The target is a phosphopantetheine-binding protein from Lachnospiraceae, or possibly one domain of it.

Target sequence: MFIEEFSIEEKLLEIFQKVGIYFEEPEFYDLPLQLDSLQFVEVIIELEETFMIKITNDFSEFEKLKSFRDFYDWIKFYFSKNKI

Starting minibinder sequence: RRIRRRPLSPERRERRAEKIKKFLLRYEDIFREYLNYAAERDPESARFLEYFEEVIARAKAEENNEDFLRKIEEDLLRLLRFLFRVARLRRRQ

Modelled complex:
Amino acid sequence: MFIEEFSIEEKLLEIFQKVGIYFEEPEFYDLPLQLDSLQFVEVIIELEETFMIKITNDFSEFEKLKSFRDFYDWIKFYFSKNKI
Amino acid sequence: RRIRRRPLSPERRERRAEKIKKFLLRYEDIFREYLNYAAERDPESARFLEYFEEVIARAKAEENNEDFLRKIEEDLLRLLRFLFRVARLRRRQ
Repeated sequence: MFIEEFSIEEKLLEIFQKVGIYFEEPEFYDLPLQLDSLQFVEVIIELEETFMIKITNDFSEFEKLKSFRDFYDWIKFYFSKNKI
Repeated sequence: RRIRRRPLSPERRERRAEKIKKFLLRYEDIFREYLNYAAERDPESARFLEYFEEVIARAKAEENNEDFLRKIEEDLLRLLRFLFRVARLRRRQ
């Protein structure tokens, strides 16, 4: 059983809203977020608490997370790998 | 641009500070490991390790969350950028 893609999208939108970031349409999911490091760590903690995960022990992947879609794809991949 | 950004209310700033503290404390050991790695290869970067220990000590103190973040925000940004750079360098080995 895997987590529904709709649930991931809605939860991720709520996380960014908590950081003060809003997307008017899904076509903006590919745009660079340009998060500073403080915003980024805030998003990471919110994400870890929301999905009850530890996002990584390898922080070299942080630079790959530049857009909403990058975060979404990472979460989707995480759950597919760990059989959720 | 259709990604809207809203300024943080005082309540949101407090929440932000709380989350940043939690992140630093959760990954404290890994970050200390990165900073030791960097200091062994570049002694001038040892100042980042010293600063990190000060930040961690303040994060563990019962200092007001808003005061904590307000006082160190700019320097913390520099520290986090450095940490992510060290993570990349360490991975290449």

All structures and binding outcomes here are computed predictions, with no experimental measurements behind them.

If the starting binder is edited by F23L/L77F/R81I, it is predicted to bind far less strongly. Its first-helix Phe23 rests on target Val41, Ile44, Ile45 and Phe59, while in its third helix Leu77 lies against target Asp36, Ser37 and Leu38, and Arg81 grazes target Ser37. The variant cannot be placed reliably on the target. Shrinking the ring at 23 or crowding position 77 could be responsible, and the starting design remains the incumbent.

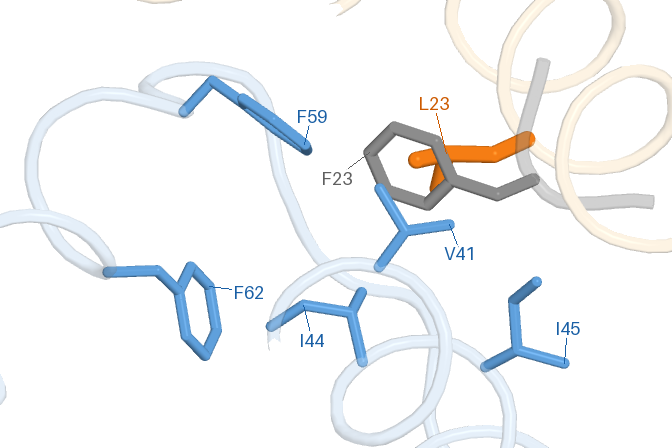
F23L beside target Val41, Ile44, Ile45, Phe59 and Phe62, with the old side chain gray, the new one orange and target residues blue. Dashes in these pictures mark polar contacts in a single prediction; the text counts only contacts that most of the models share.

Bottom line on R16L/F84W: predicted binding is about the same, so the incumbent stays. In the binder's first helix, Leu16 gives up arginine's salt bridges to target Asp36 and Glu42 but still touches target Leu38 and Glu42. In the third helix, Trp84 keeps target Phe59 and trades target Phe40 and Phe62 for Ile44 and Thr56. Both changes may be tolerated, or their effects may cancel.

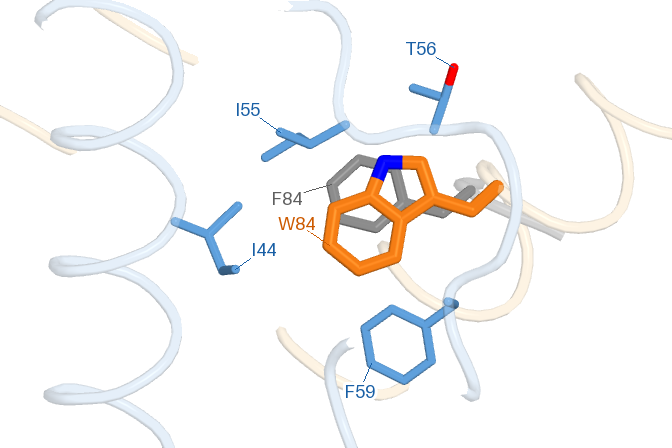
F84W near target Ile44, Ile55, Thr56 and Phe59, with the old binder laid onto the new pose.

The R5F/Y34W change seems to hurt predicted binding badly and is dropped. Arg5, on the binder's strand, hydrogen-bonds to the backbone of target Leu33, something a phenylalanine side chain cannot do. Binder Tyr34 lies against target Phe59, where tryptophan may be too bulky. No dependable pose emerges to tell these explanations apart.

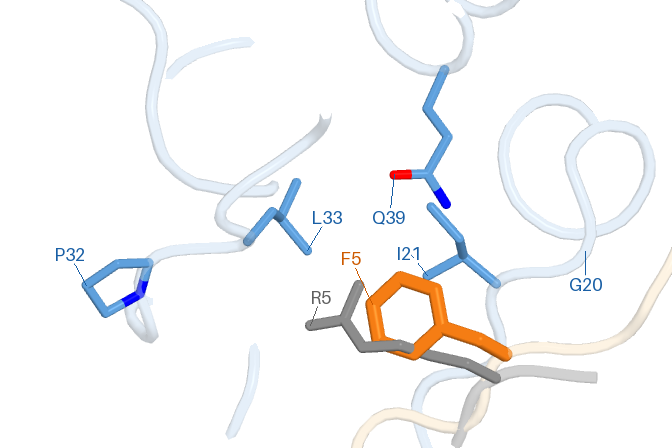
R5F near target Gly20, Ile21, Pro32, Leu33 and Gln39.

With R1K/E73W, the binder is expected to bind less strongly, and the incumbent stands. Binder position 1 has no lasting contact as either residue, and Trp73 touches target Leu38 just as glutamate does. Farther off, binder Arg12 loses its salt bridge to target Glu42 and binder Lys22 leaves target Ile45. The large ring may shift the helices, though the local contacts explain little.

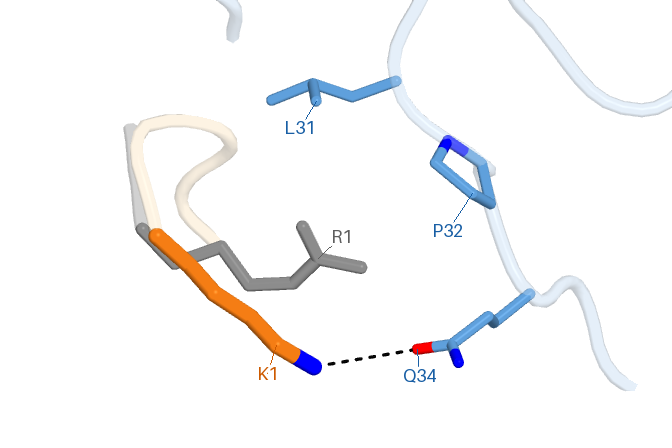
R1K near target Leu31, Pro32 and Gln34.

Bottom line on L77S: improved predicted binding, making this variant the incumbent. Binder Leu77 presses on target Asp36, Ser37 and Leu38, whereas serine only brushes the latter two. A small polar side chain probably suits this partly polar spot at the start of a target helix. Binder Arg26 also gains a salt bridge to target Glu49, while binder Arg15 loses both a salt bridge to target Glu46 and a like-charge approach to target Lys18.

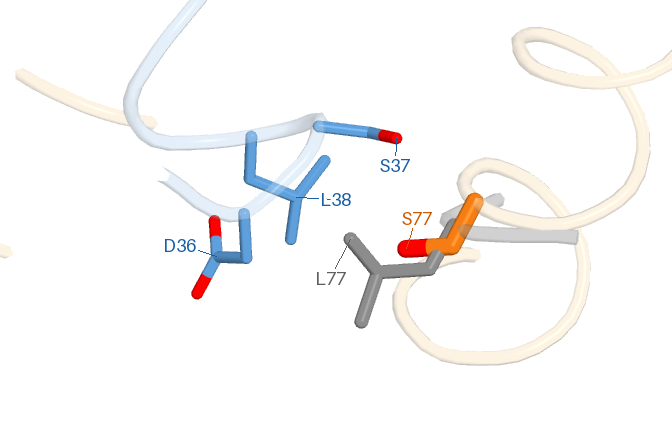
L77S beside target Asp36, Ser37 and Leu38.

The R2P/Y27V change appears to weaken modelled binding and is not kept. Binder Pro2 lacks arginine's backbone hydrogen bond to target Glu24 here, and sits against target Phe28 and Leu31. In the binder's first helix, Tyr27 hydrogen-bonds to target Glu48 and lies against target Lys54 and Phe59, but valine merely grazes target Thr56. Losing that long, hydroxyl-tipped ring looks like the greater cost.

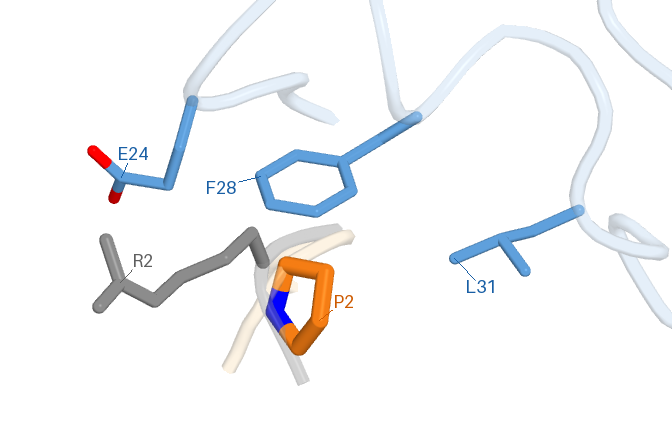
R2P beside target Glu24, Phe28 and Leu31.

Edited by F23E/A87R, the binder is predicted to bind much less strongly, leaving the incumbent in place. The variant has no trustworthy pose. Glutamate at binder position 23 would bring a charge into the hydrophobic patch around target Ile44 and Ile45, and arginine needs far more room than binder Ala87 occupies beside target Phe59. Either could disrupt the interface.

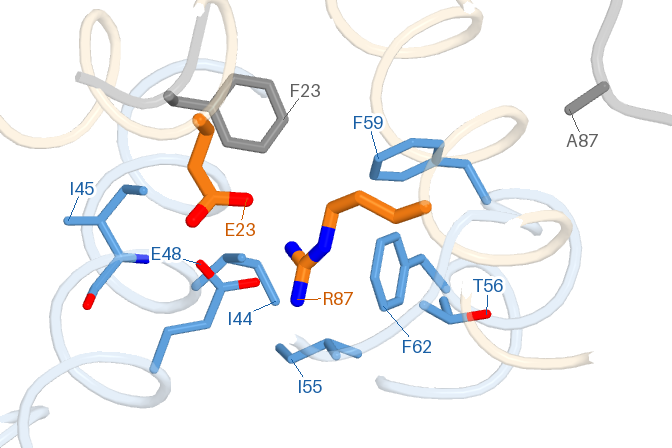
F23E/A87R laid onto the earlier design's pose, near target Ile44, Ile45, Glu48, Ile55, Thr56, Phe59 and Phe62.

Bottom line on R2P/R88A: computed binding is essentially unaffected, and neither substitution is adopted. This time binder Pro2 keeps the backbone hydrogen bond to target Glu24 while touching target Phe28 and Leu31. Ala88, late in the binder's third helix, gives up arginine's salt bridge to target Glu63, which suggests that this pairing is dispensable. Proline's tolerance here also points toward Y27V as the cause of the earlier decline.

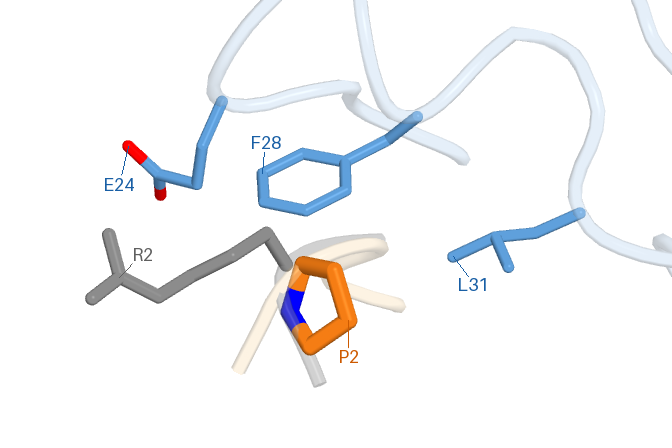
R2P with target Glu24, Phe28 and Leu31.

The R16D/Y27G change seems to hurt in the prediction, so it is set aside. Binder Asp16 replaces a salt bridge to target Glu42 with a meeting of like charges. Binder Gly27 loses tyrosine's contacts with target Glu48, Lys54 and Phe59, and may also loosen its helix. Both are plausible costs.

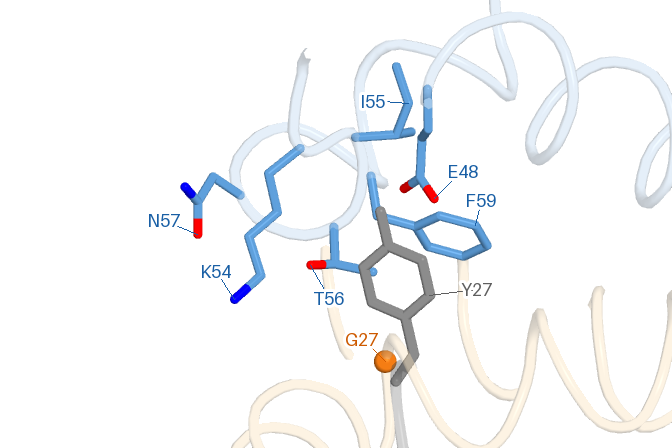
Y27G near target Glu48, Lys54, Ile55, Thr56, Asn57 and Phe59.

If the binder carries I30H/A87H, it is expected to bind about as strongly, and the incumbent holds. Both binder positions leave target Phe59: His30 settles against target Thr56, and His87 hydrogen-bonds to target Ser60. These polar contacts may offset the lost hydrophobic ones. Position 87 can apparently accept something larger than alanine.

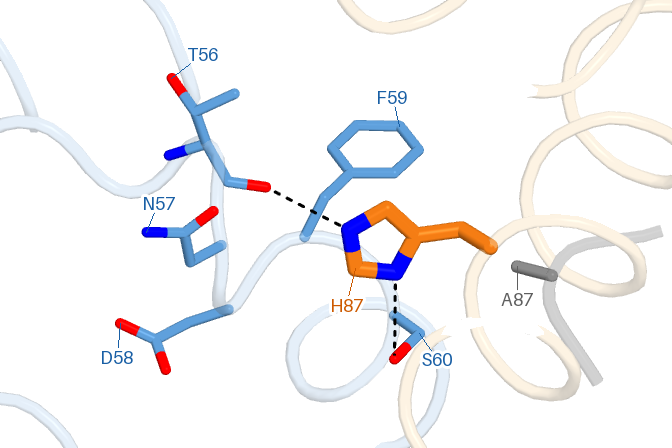
A87H near target Thr56, Asn57, Asp58, Phe59 and Ser60.

Bottom line on R6Q/R88Q: little change in predicted binding, and no new incumbent. Gln6, just past the binder's strand, keeps the backbone hydrogen bond to target Gly20 and the contact with target Tyr22, to which it adds a hydrogen bond. Binder Gln88 touches target Ser60 instead of pairing with target Glu63. Neither arginine's charge seems essential.

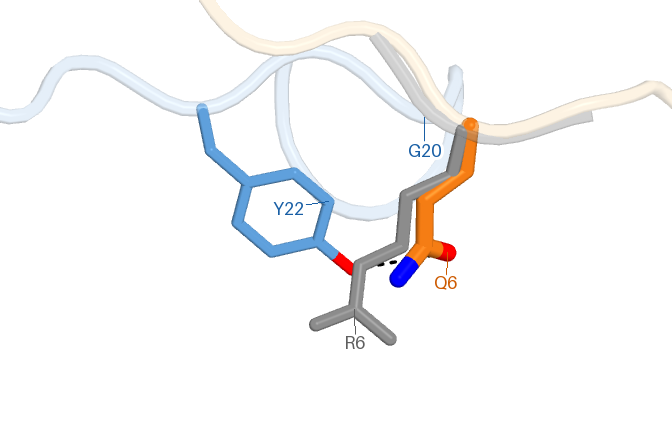
R6Q beside target Gly20 and Tyr22.

The F23L/E73N change looks very damaging to modelled binding and is discarded. No reliable pose is found. Binder Glu73 only skims target Leu38 in the incumbent, whereas binder Phe23 spans target Val41, Ile44, Ile45 and Phe59. Leucine may be too small to fill that space, which fits the earlier F23L variant, although neither isolates the substitution.

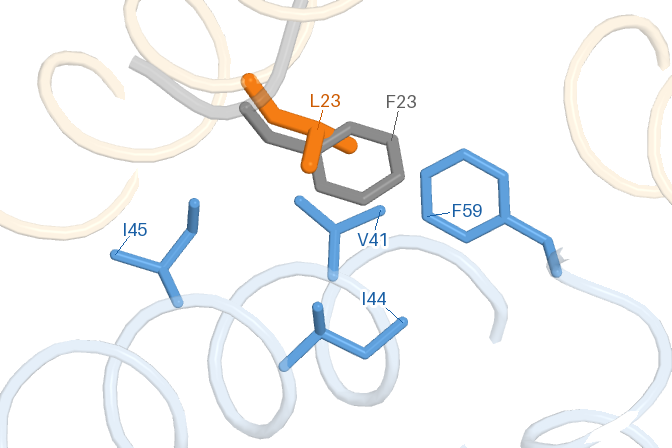
F23L beside target Val41, Ile44, Ile45 and Phe59.

With F31K/Y34K/S77N, the binder is predicted to bind far less strongly, and the incumbent remains. Binder Phe31 and Tyr34 both rest on target Phe59, and Tyr34 also hydrogen-bonds to the backbone of target Asn57. Lys31 takes up a bond to that backbone, Lys34 makes no lasting contact, and Asn77 just brushes target Ser37. Swapping both rings beside target Phe59 for charges is a likely cost, though the asparagine may contribute.

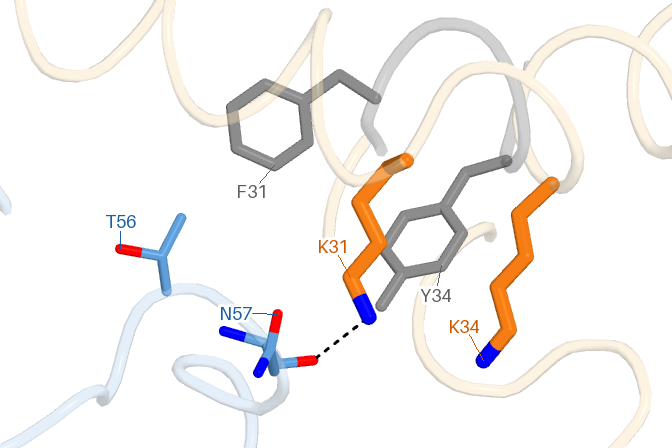
F31K/Y34K near target Thr56 and Asn57, with the old binder laid onto the new pose.

Bottom line on R2P alone: predicted binding is about the same, and the binder keeps Arg2. Proline retains the backbone hydrogen bond to target Glu24, presumably through its carbonyl, and the contact with target Phe28. Trading side-chain contact with target Glu24 for Leu31 appears to be an even exchange.

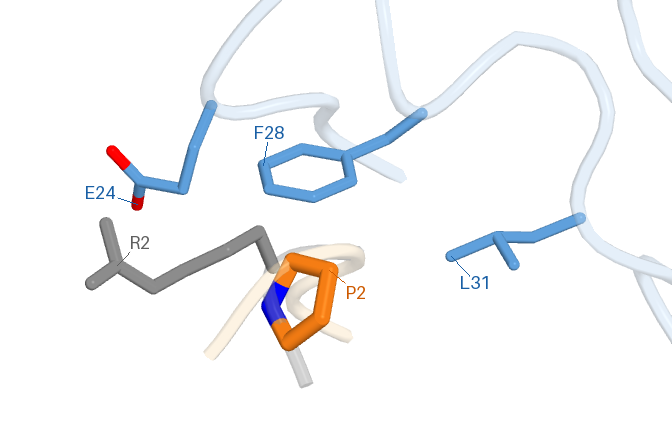
R2P next to target Glu24, Phe28 and Leu31.

The R1G/K19A/L80F change seems to help computed binding, and the variant becomes the incumbent. Binder Gly1 lightly touches target Glu24 and Phe28. In the first helix, Ala19 gives up lysine's salt bridges to target Glu46 and Glu49 and sits against target Glu42 and Ile45. In the third, Phe80 keeps target Val41 and exchanges target Ser37 for Leu38. A closer helix fit or better hydrophobic coverage could explain the gain, but no substitution can be credited individually.

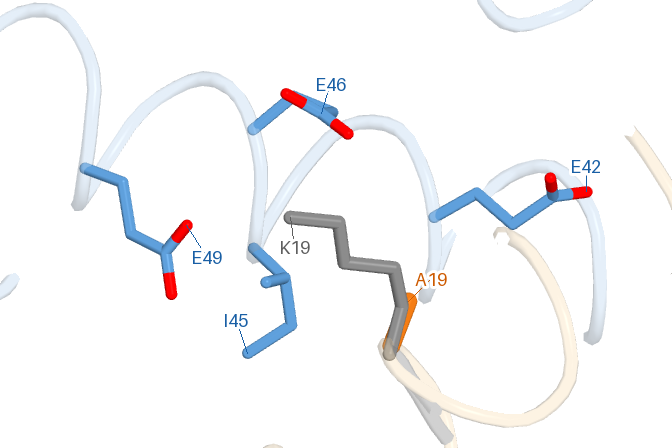
K19A beside target Glu42, Ile45, Glu46 and Glu49.

Edited by E18R, the binder is expected to bind about as strongly, so Glu18 stays. Neither residue at this first-helix position holds a contact with the target. Reversing a charge away from the interface seems to matter little, even against an acidic partner.

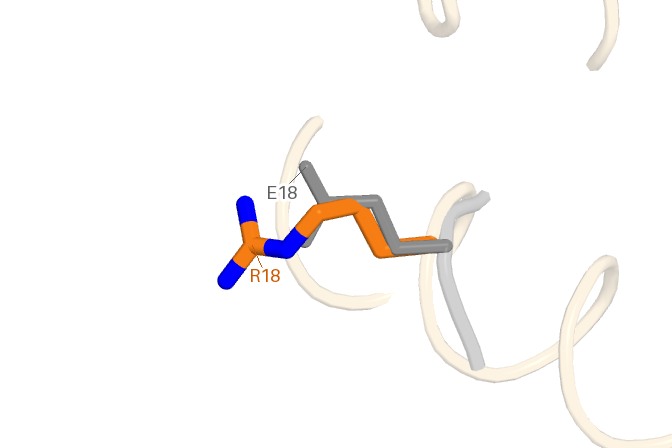
E18R, with no target residue close enough to be drawn.

Bottom line on F31G/L69Y: improved predicted binding, and both substitutions enter the incumbent. Binder Gly31 loses phenylalanine's contact with target Phe59, and binder position 69 has no steady contact before or after. Binder Phe23, however, now reaches target Phe62. Repacking within the binder may seat that ring better, but the contacts at the substituted positions do not explain the gain. A ring at 31 is evidently not required with Tyr34 and Tyr69 present.

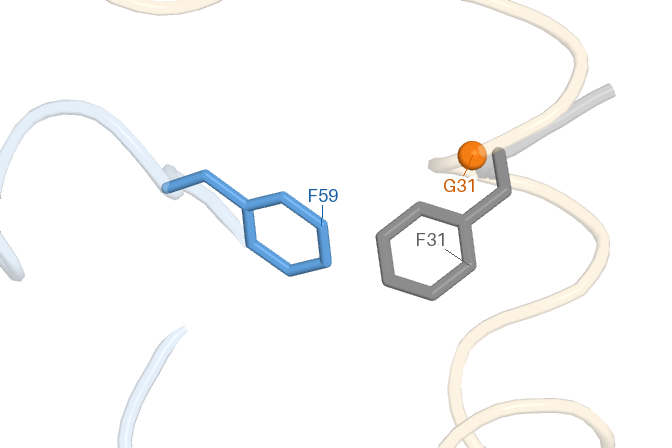
F31G near target Phe59.

The R2P change seems to do nothing for modelled binding in this incumbent and is left out. Binder Pro2 again keeps the backbone bond to target Glu24 and touches target Phe28 and Leu31. Binder Arg26 adds a backbone hydrogen bond with target Lys54, without evident benefit.

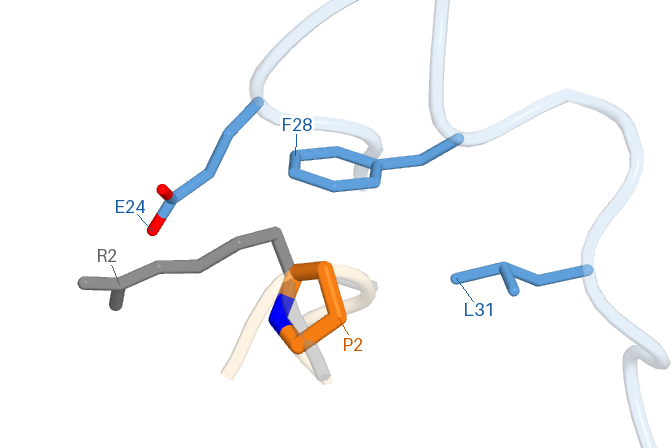
R2P alongside target Glu24, Phe28 and Leu31.

If the binder is edited by R2P/E73A, it is predicted to bind about as strongly, and the incumbent is unchanged. Binder Pro2 makes the same contacts as before, and binder Ala73 nearly lets go of target Leu38. The glutamate's contact there appears to contribute little.

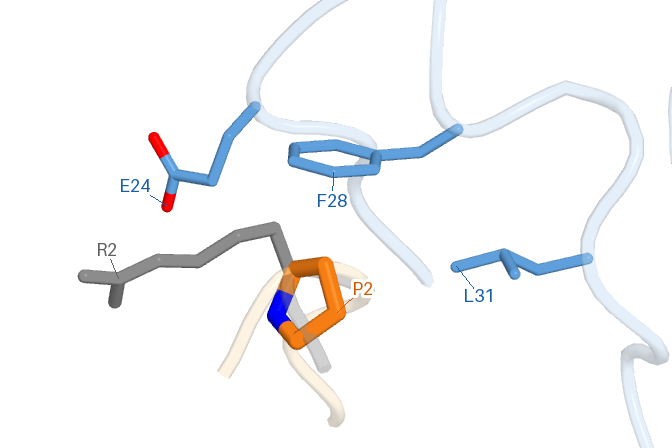
R2P against target Glu24, Phe28 and Leu31.

The best design carries R1G/K19A/F31G/L69Y/L77S/L80F. It is predicted to bind far better than the starting design, with a confidently modelled interface.

Final sequence: GRIRRRPLSPERRERRAEAIKKFLLRYEDIGREYLNYAAERDPESARFLEYFEEVIARAKAEENNEDFYRKIEEDLSRLFRFLFRVARLRRRQ

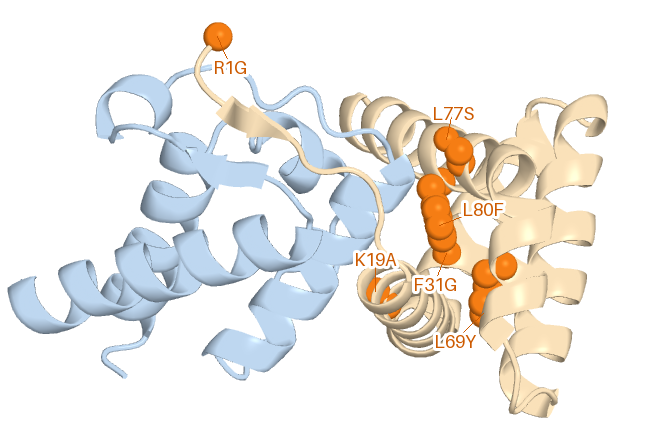
The whole final complex, with the target pale blue, the binder pale orange and side chains that differ from the start shown as orange spheres.

The predictions favor aromatic coverage of the target's hydrophobic face. Binder Phe23 appears central, touching target Val41, Ile44, Ile45, Phe59 and Phe62. Around it, binder Phe80 covers target Leu38 and Val41, binder Phe84 meets target Phe40, Phe59 and Phe62, and binder Tyr27 and Tyr34 combine contact with target Phe59 with hydrogen bonds. Small side chains suit the tight spots. The best-supported case is binder Ser77, which hydrogen-bonds to target Ser37 in the final model, while Ala19 and Gly31 arrive only alongside other substitutions.

At the edges, the favored design pairs binder residues 2, 4 and 6 with the backbone of target Glu24, Tyr22 and Gly20, and binder Arg5 bonds to the backbone of target Leu33. Binder Arg12, Arg16, Lys22 and Arg26 face target Glu42, Glu48 and Glu49, though individual salt bridges often seem expendable. Binder positions 2, 6, 18 and 88 tolerate the changes tried.

The predictions argue against replacing Phe23, Tyr27 or Tyr34 in the binder, and against an acid at 16, a lost hydrogen-bond donor at 5 or a bulky ring at 73 or 77. Each of these warnings comes from variants with several substitutions, so the blame is inferred.